# Tuning a minibinder against a transposase

The starting design was a helical minibinder of 91 residues that lay with its second and third helices against a largely helical patch of a transposase from Gammaproteobacteria. All structures and binding outcomes here were computed rather than measured, and they may be mistaken.

Target sequence: MAKHLTDKDISNVVETLDDWPVDSKLSWDRLVEAVKHEHKIETTRQTLQKQIRIKTAFHEVKGIVSGKVLSSRPKLPPSLKIASERLETQKRTIERLERENRQLLEQFHVWLYNAHRFGVKVEQLSEALPSRPLSSKVKQKG

Starting binder: HSKAARLYMRLKRIFNRAKKRFSDMQFKIFVGIMEDFFQLAALEAEGKENSAEYKQIKEFALYGLDDLIDELDPDGEEVREEVKAIKKELN

Modelled complex:
């Protein structure tokens, strides 16, 4: 009986993947065990495999761990090579998140500017959603 | 016999022959693959090989086969090559 993952659960799994030791094998079953121990997330490999954010992070890290993602760095002793590979992975993750954050901030700024043009006050933008539920999407299964 | 049913039976024969030599992780991955192929065979028997569910389970199976091939490297060359052949047949 598979349980759905919250957005916090998904973020924690991605964090576990981003921190995965490059000298350790990665597999979906190893990930299941790791998130159970690190975050107490009880899940299955199929549940994880359904999440696009997790799949994307998994394949990125799998490429690094398998040695298929080539480094442009100078060749280093094994321990320094592992540390350098982890730093490169962290750098790429940071760069991706910074790009996404900038895109969201630009979109937010555009919306604020247009709201101001049409006379919407900041207090109105901060109002809670109406009392009726958010469309009550019945396709949610729990 | 359906394609997934034939491949499941091959996987089952490999498993029974080799399971005592598997590490705990190799064992877990192999069992998961067999579950995926069993599900694919059931869907084929229901005529659902073109369904979204079939495509999703096939993707899970391919992920598991890739993981198993990596986990068997460099030991287990005979089993690894048999698994590669199964992956090629599944697509």
């Amino acid at each position: 009986m598979a349980k759905h993952l919250t957005d916090k659960d998904i973020s924690n799994v991605v964090e576990t993947l981003d921190d995965w030791p490059v000298d350790s094998k990665l597999s979906w079953d190893r990930l299941v065990e790791a998130v159970k121990h690190e975050h107490k997330i009880e899940t299955t490999r199929q549940t994880l495999q359904k999440q696009i954010r997790i799949k994307t992070a998994f394949h990125e890290v799998k490429g690094i761990v398998s040695g298929k993602v080539l480094s442009s760095r100078p060749k280093l002793p094994p321990s320094l090579k592992i540390a350098s590979e982890r730093l490169e992975t962290q750098k790429r993750t940071i760069e991706r998140l910074e790009r996404e954050n900038r895109q969201l901030l630009e979109q937010f700024h555009v919306w604020l500017y247009n709201a101001h043009r049409f006379g919407v006050k900041v207090e109105q933008l901060s109002e809670a959603l109406p009392s009726r539920p958010l469309s009550s999407k019945v396709k949610q299964k729990g | 016999h359906s394609k997934a049913a034939r491949l499941y039976m091959r996987l089952k024969r490999i498993f029974n022959r080799a399971k005592k030599r598997f590490s705990d992780m190799q064992f877990k991955i192999f069992v998961g693959i067999m579950e995926d192929f069993f599900q694919l065979a059931a869907l084929e028997a229901e005529g659902k090989e073109n369904s979204a569910e079939y495509k999703q389970i096939k993707e899970f199976a391919l992920y598991g086969l890739d993981d198993l091939i990596d986990e068997l490297d460099p030991d287990g060359e005979e089993v690894r090559e048999e698994v590669k052949a199964i992956k090629k047949e599944l697509n």

On binder helix 2, Met25 rested against target Asp29 and Arg30, Ile29 also touched Asp29, and Lys28 formed a salt bridge with target Glu33. Binder Gly32 made a backbone hydrogen bond with target Arg45, while Asp36 paired with that arginine and hydrogen-bonded to target Gln46.

On helix 3, Gln56 leaned on target Lys50, Glu59 paired with target Lys55, Phe60 covered target Gln46, Gln49 and Lys50, and Tyr63 lay across target Gln49, Lys55 and His59. An acidic stretch followed. Binder Asp67 and Asp70 formed salt bridges with target Lys62, as Glu71 did with target Arg30, and Glu71 and the loop residue Asp73 made backbone hydrogen bonds with target Lys25.

A script chose the mutations, applying each set to the running best, meaning the best design up to that step.

## The middle of helix 3

Step 1 introduced K28H+Y63I, and the variant's predicted binding fell far short of the running best. No reliable bound arrangement emerged. Histidine is usually neutral and would poorly replace lysine opposite target Glu33, while isoleucine lacks the broad ring that had spanned target Gln49, Lys55 and His59. Either loss could have been responsible, and neither mutation was kept.

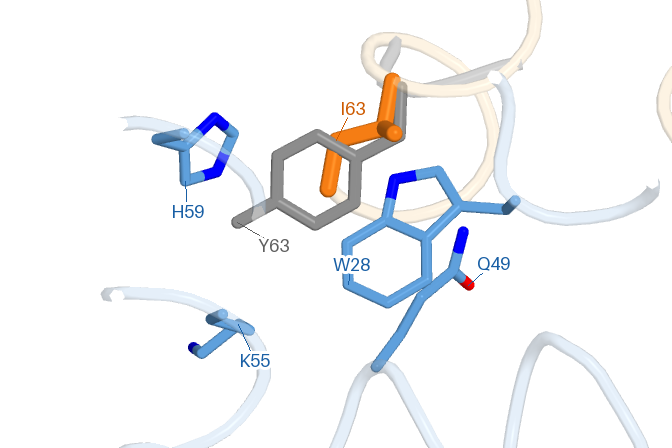
Binder Y63I, overlaid on the earlier pose, with the old side chain gray, the new one orange, and target Trp28, Gln49, Lys55 and His59 blue. Each close-up shows one of several predicted models, with close polar atoms joined by dashes; a bond that most other predictions lack is treated as absent in the text.

Step 2 was F60L; relative to the running best, predicted binding deteriorated sharply. Phenylalanine had covered target Gln46, Gln49 and Lys50, whose polar tips sit on hydrocarbon stems that offer a packing surface. The leucine variant could not be placed with confidence, perhaps because a shorter, forked side chain covered those stems poorly. Phe60 stayed.

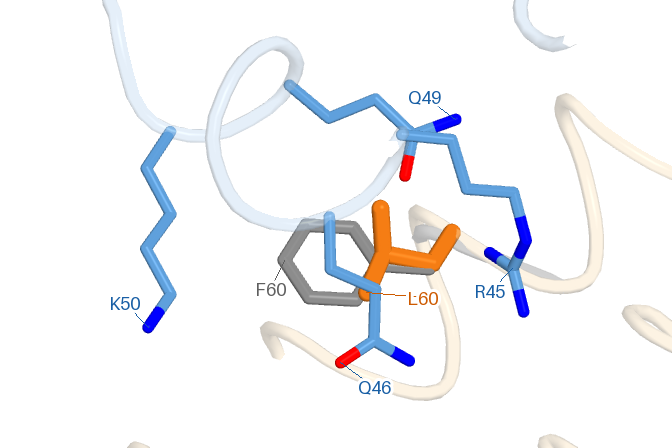
Binder F60L, overlaid on the earlier pose, beside target Arg45, Gln46, Gln49 and Lys50.

In step 3, incorporating F60M+Y63E was predicted to leave affinity about the same. Met60 touched the same residues as phenylalanine, suggesting that a long, flexible chain could stand in for the ring. Glu63 traded tyrosine's packing for hydrogen bonds to target Trp28 and His59, and also rested against Trp28. Outside the main site, binder Phe27 met target Leu105 and binder Phe38 met target Val122. With no net gain, the starting design remained the running best.

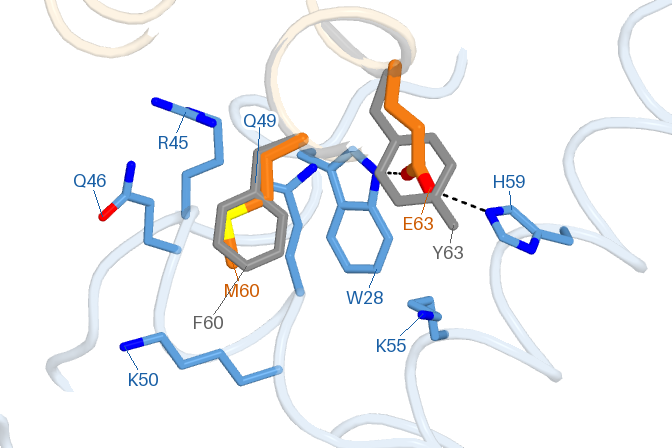
Binder F60M+Y63E, with the old binder overlaid on the new pose, near target Trp28, Gln46, Gln49, Lys50 and His59.

Step 4 compared F60M+Y63E+E82L with the running best, and the computed outcome was positive for binding. Met60 retained phenylalanine's partners and added a backbone hydrogen bond with target Gln49. Glu63 lay against target Trp28 and His59 and hydrogen-bonded to both, a natural role for a carboxylate facing ring NH groups.

Only E82L separated this variant from the previous one, so it appeared to tip the balance. Yet position 82, on helix 4, had no lasting target contact before or after, and any effect was presumably indirect. All three mutations were carried forward.

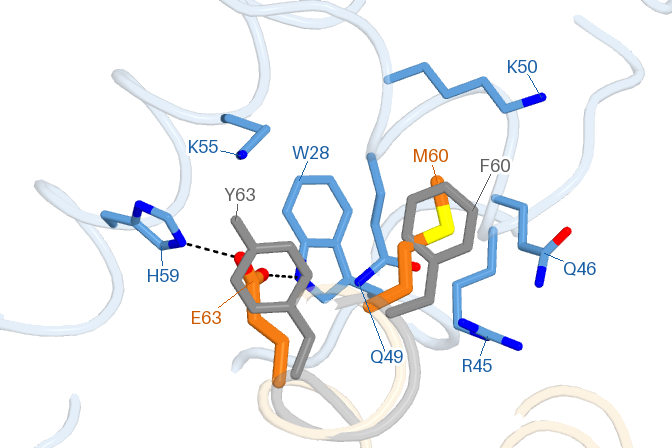
Binder F60M+Y63E among target Trp28, Gln46, Gln49, Lys50 and His59.

Once E63P was introduced in step 5, the modelled interaction weakened greatly, and no dependable complex was found. Proline could not reproduce glutamate's hydrogen bonds to target Trp28 and His59. Lacking a backbone NH, it may also have distorted helix 3. Glu63 was retained.

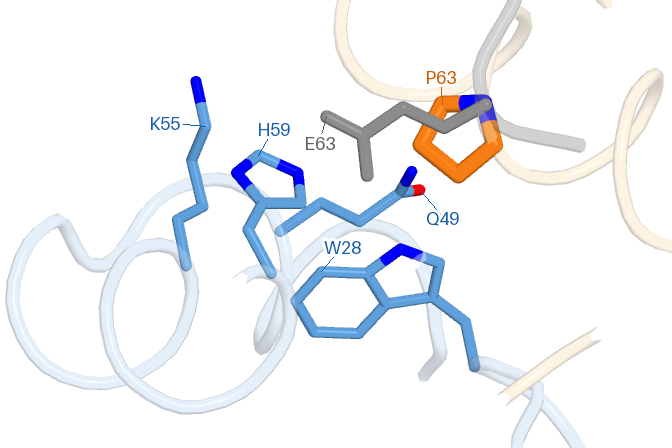
Binder E63P, overlaid on the earlier pose, near target Trp28, Gln49, Lys55 and His59.

## Helix 2 and neighbouring helix 1

Step 6 made one change, I29L, and the predicted outcome was a steep decline in binding. Binder Ile29 had rested on target Asp29, whereas the variant had no trustworthy placement. Leucine is the same size as isoleucine but branches farther from the backbone, so shape seemed to matter beyond hydrophobicity alone. The mutation was discarded.

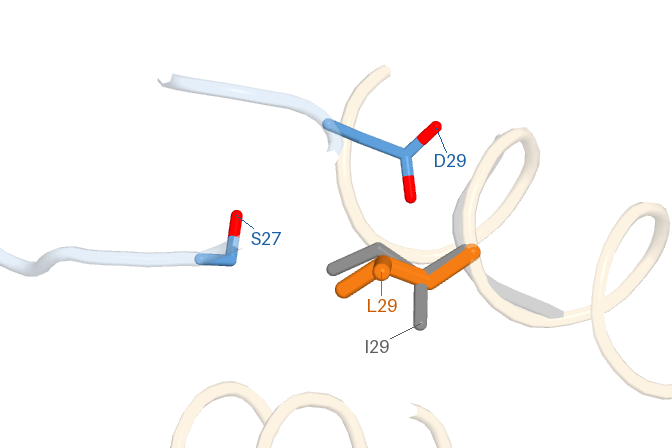
Binder I29L, overlaid on the earlier pose, beside target Ser27 and Asp29.

In step 7, the F15Y variant's predicted binding outperformed the running best. The mutation added a hydroxyl to a ring on helix 1, but neither residue made steady contact with the target, so the contacts did not explain the gain. Tyr15 joined the running best.

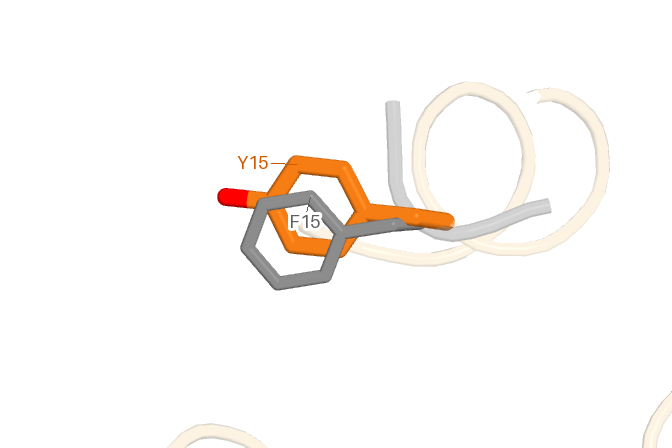
Binder F15Y, with no target residue near enough to be drawn.

## The acidic residues and their hydrophobic neighbours

Step 8 was E59Q+E63I+D67F; against the running best, computed binding deteriorated severely, leaving no credible bound model. Glu59 had paired with target Lys55, and Glu63 had bonded to target Trp28 and His59. Asp67 had touched target Ser27, hydrogen-bonded to the Trp28 backbone and paired with Lys62. Removing these carboxylates probably spoiled the match to a basic, donor-rich surface, though no single mutation could be blamed. None was kept.

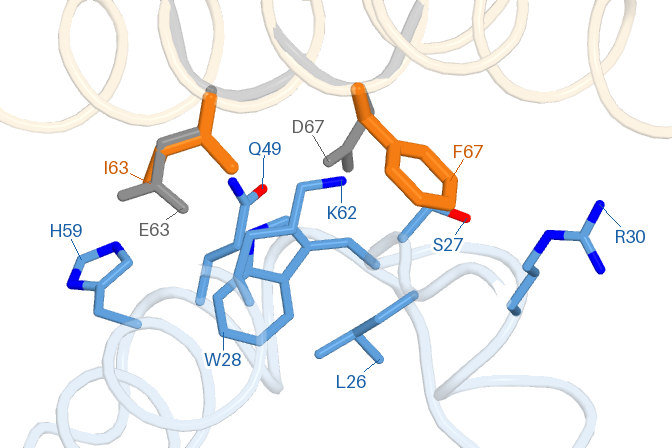
Binder E63I+D67F, overlaid on the earlier pose, near target Ser27, Trp28, His59 and Lys62.

Incorporating E63S+D70I in step 9 was predicted to reduce affinity greatly, and the binder's position became uncertain. Serine may have been too short to link target Trp28 and His59 as glutamate had, and isoleucine could not replace the salt bridge from Asp70 to target Lys62. The effects could not be separated, and the pair was dropped.

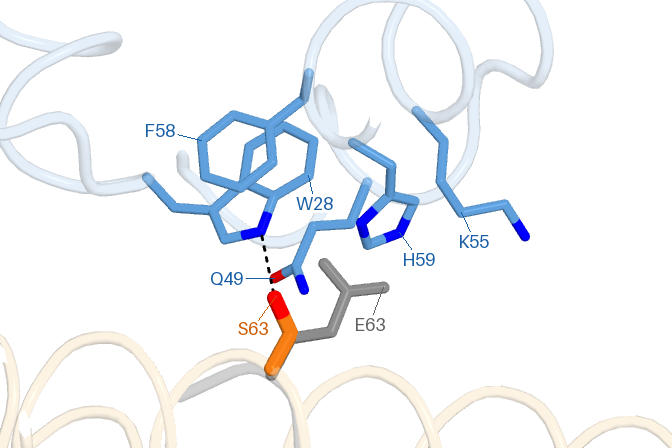
Binder E63S near target Trp28, Gln49, Lys55, Phe58 and His59.

Step 10 set I29A+M60N against the running best, with a strongly negative computed outcome for binding. There was no reliable complex to inspect, but lost packing was a plausible cause. Alanine offered less surface than isoleucine to target Asp29, and short, polar asparagine was a poor substitute for methionine along target Gln46, Gln49 and Lys50. Ile29 and Met60 stayed.

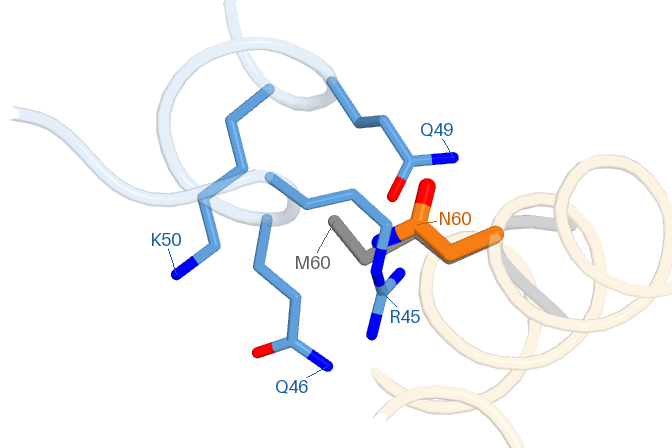
Binder M60N, overlaid on the earlier pose, beside target Arg45, Gln46, Gln49 and Lys50.

Once E71N was made in step 11, the predicted interaction became far weaker, with no convincing bound arrangement. Glu71 had formed a salt bridge with target Arg30. Asparagine is both neutral and shorter, so lost charge, lost reach or both may have mattered. It was not adopted.

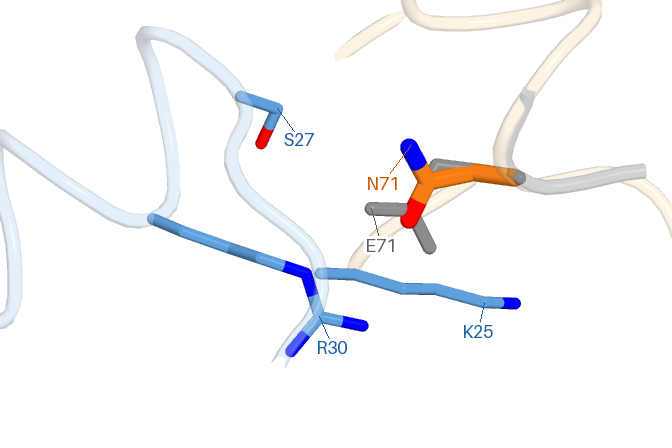
Binder E71N, overlaid on the earlier pose, near target Lys25, Ser27 and Arg30.

## Around the target helix bearing Trp28 and Glu33

Step 12 changed the binder by K28N, and the expected outcome was a decline in binding. Lysine's salt bridge to target Glu33 gave way to an asparagine that only grazed target Asp29 and Glu33. A short, neutral side chain apparently gained little from this acidic spot, and Lys28 was kept.

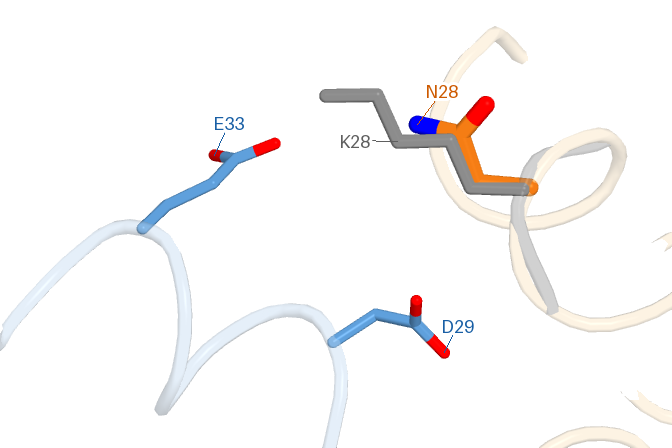
Binder K28N beside target Asp29 and Glu33.

In step 13, the E63D variant's predicted binding roughly paralleled the running best. Aspartate preserved the hydrogen bonds to target Trp28 and His59 but lost glutamate's packing against them. This suggested that the carboxylate mattered more than the extra methylene group. With no clear advantage to the swap, Glu63 remained.

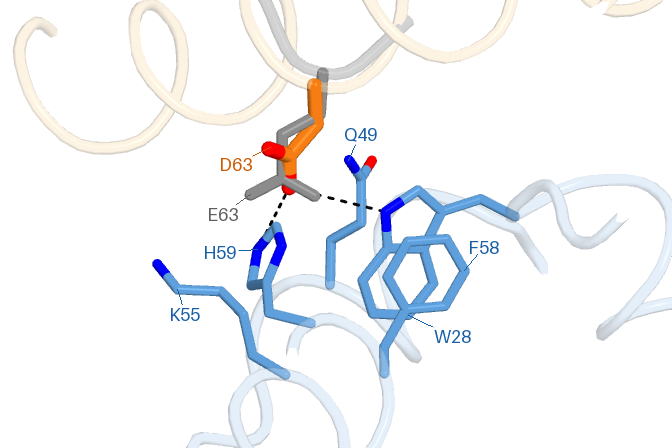
Binder E63D near target Trp28, Gln49, Lys55, Phe58 and His59.

Step 14 was I29Y+D67M; relative to the running best, modelled binding worsened drastically, and the variant could not be reliably positioned. Tyrosine may have been too bulky where isoleucine had met target Asp29. Methionine could not reproduce aspartate's polar links to target Lys62 and the Trp28 backbone. Either might have sufficed, and both were discarded.

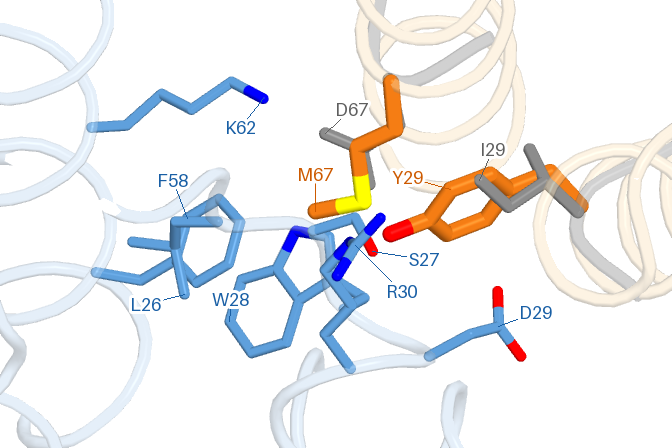
Binder I29Y+D67M, overlaid on the earlier pose, near target Ser27, Trp28, Asp29 and Lys62.

In step 15, incorporating K28H+Q56E+E71D was predicted to reduce affinity. His28 lost the salt bridge to target Glu33 and merely brushed target Asp29. Glu56 still leaned on target Lys50, while Asp71 kept the pairing with target Arg30 and added a backbone hydrogen bond with target Lys25. Binder Asp73 also gained a salt bridge to Lys25. These contacts made K28H the likeliest cause, although it was not tested alone. The set was rejected.

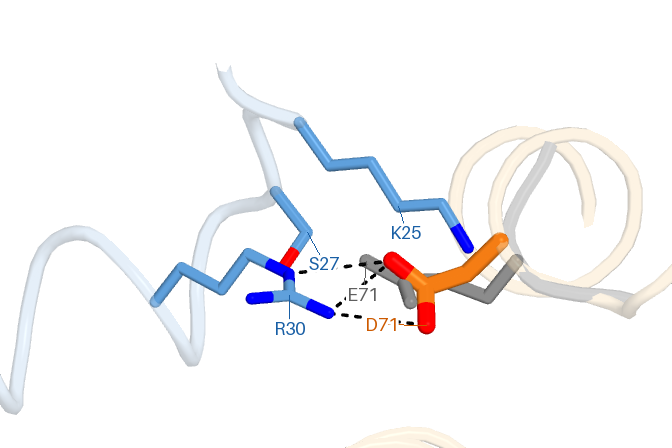
Binder E71D near target Lys25, Ser27 and Arg30.

Step 16 compared K28R with the running best, and the computed outcome was negative for binding. Arginine formed a salt bridge with target Glu33 just as lysine had, so the contacts left the decline unexplained. Positive charge alone was evidently not enough, and Lys28 stayed.

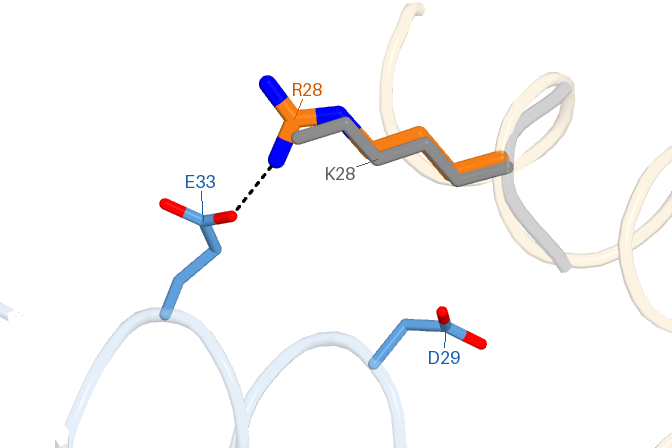
Binder K28R beside target Asp29 and Glu33.

## Helix 3 opposite target Arg45

Once G64V+E81Q was introduced in step 17, the predicted interaction strengthened. Gly64 had made no steady target contact, whereas Val64 nestled against target Arg45. Binder Glu63 stopped packing against target Trp28 but kept its hydrogen bond. Position 81, on helix 4, had no lasting contact in either form. Valine's added packing was the most direct explanation, but a contribution from E81Q could not be excluded. Both were carried forward.

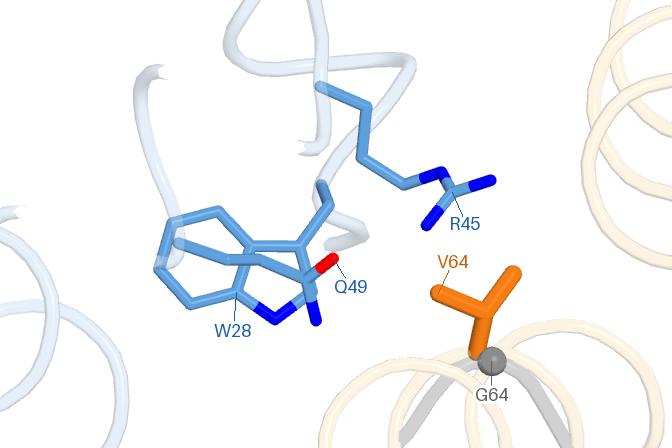
Binder G64V near target Trp28, Arg45 and Gln49.

## The whole interface

The best design overall carried F15Y+F60M+Y63E+G64V+E81Q+E82L. Its predicted binding was far better than that of the starting design, and its interface was modelled with confidence.

Final binder: HSKAARLYMRLKRIYNRAKKRFSDMQFKIFVGIMEDFFQLAALEAEGKENSAEYKQIKEMALEVLDDLIDELDPDGEEVRQLVKAIKKELN

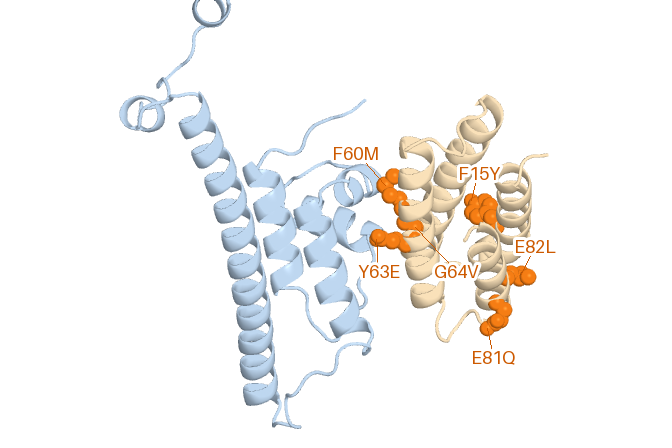
The final complex, with the target pale blue, the binder pale orange and the side chains that differ from the start as orange spheres.

For this target, the predictions favored an acidic helix 3: a carboxylate at binder position 63 for target Trp28 and His59, Asp67 and Asp70 for target Lys62, and an acid at 71 for target Arg30. Glutamate and aspartate served about equally at 63, and in the final model Glu63 also paired with target Lys55. The evidence for 67 and 70 came only from combined mutations.

They also favored particular shapes: binder Ile29 against target Asp29, methionine or phenylalanine at 60 across target Gln46, Gln49 and Lys50, and probably valine at 64 against target Arg45. Lysine was the preferred residue at 28, opposite target Glu33. Binder Met25, Gly32 and Asp36 held their contacts but were never varied, while Tyr15 and Leu82 appeared to help without steadily touching the target.

The predictions argued against neutralizing the interface acids, placing proline at 63, or assuming that a conservative swap was safe. Leucine at 29 or 60 and arginine at 28 each preserved the general chemistry, yet each lowered predicted binding.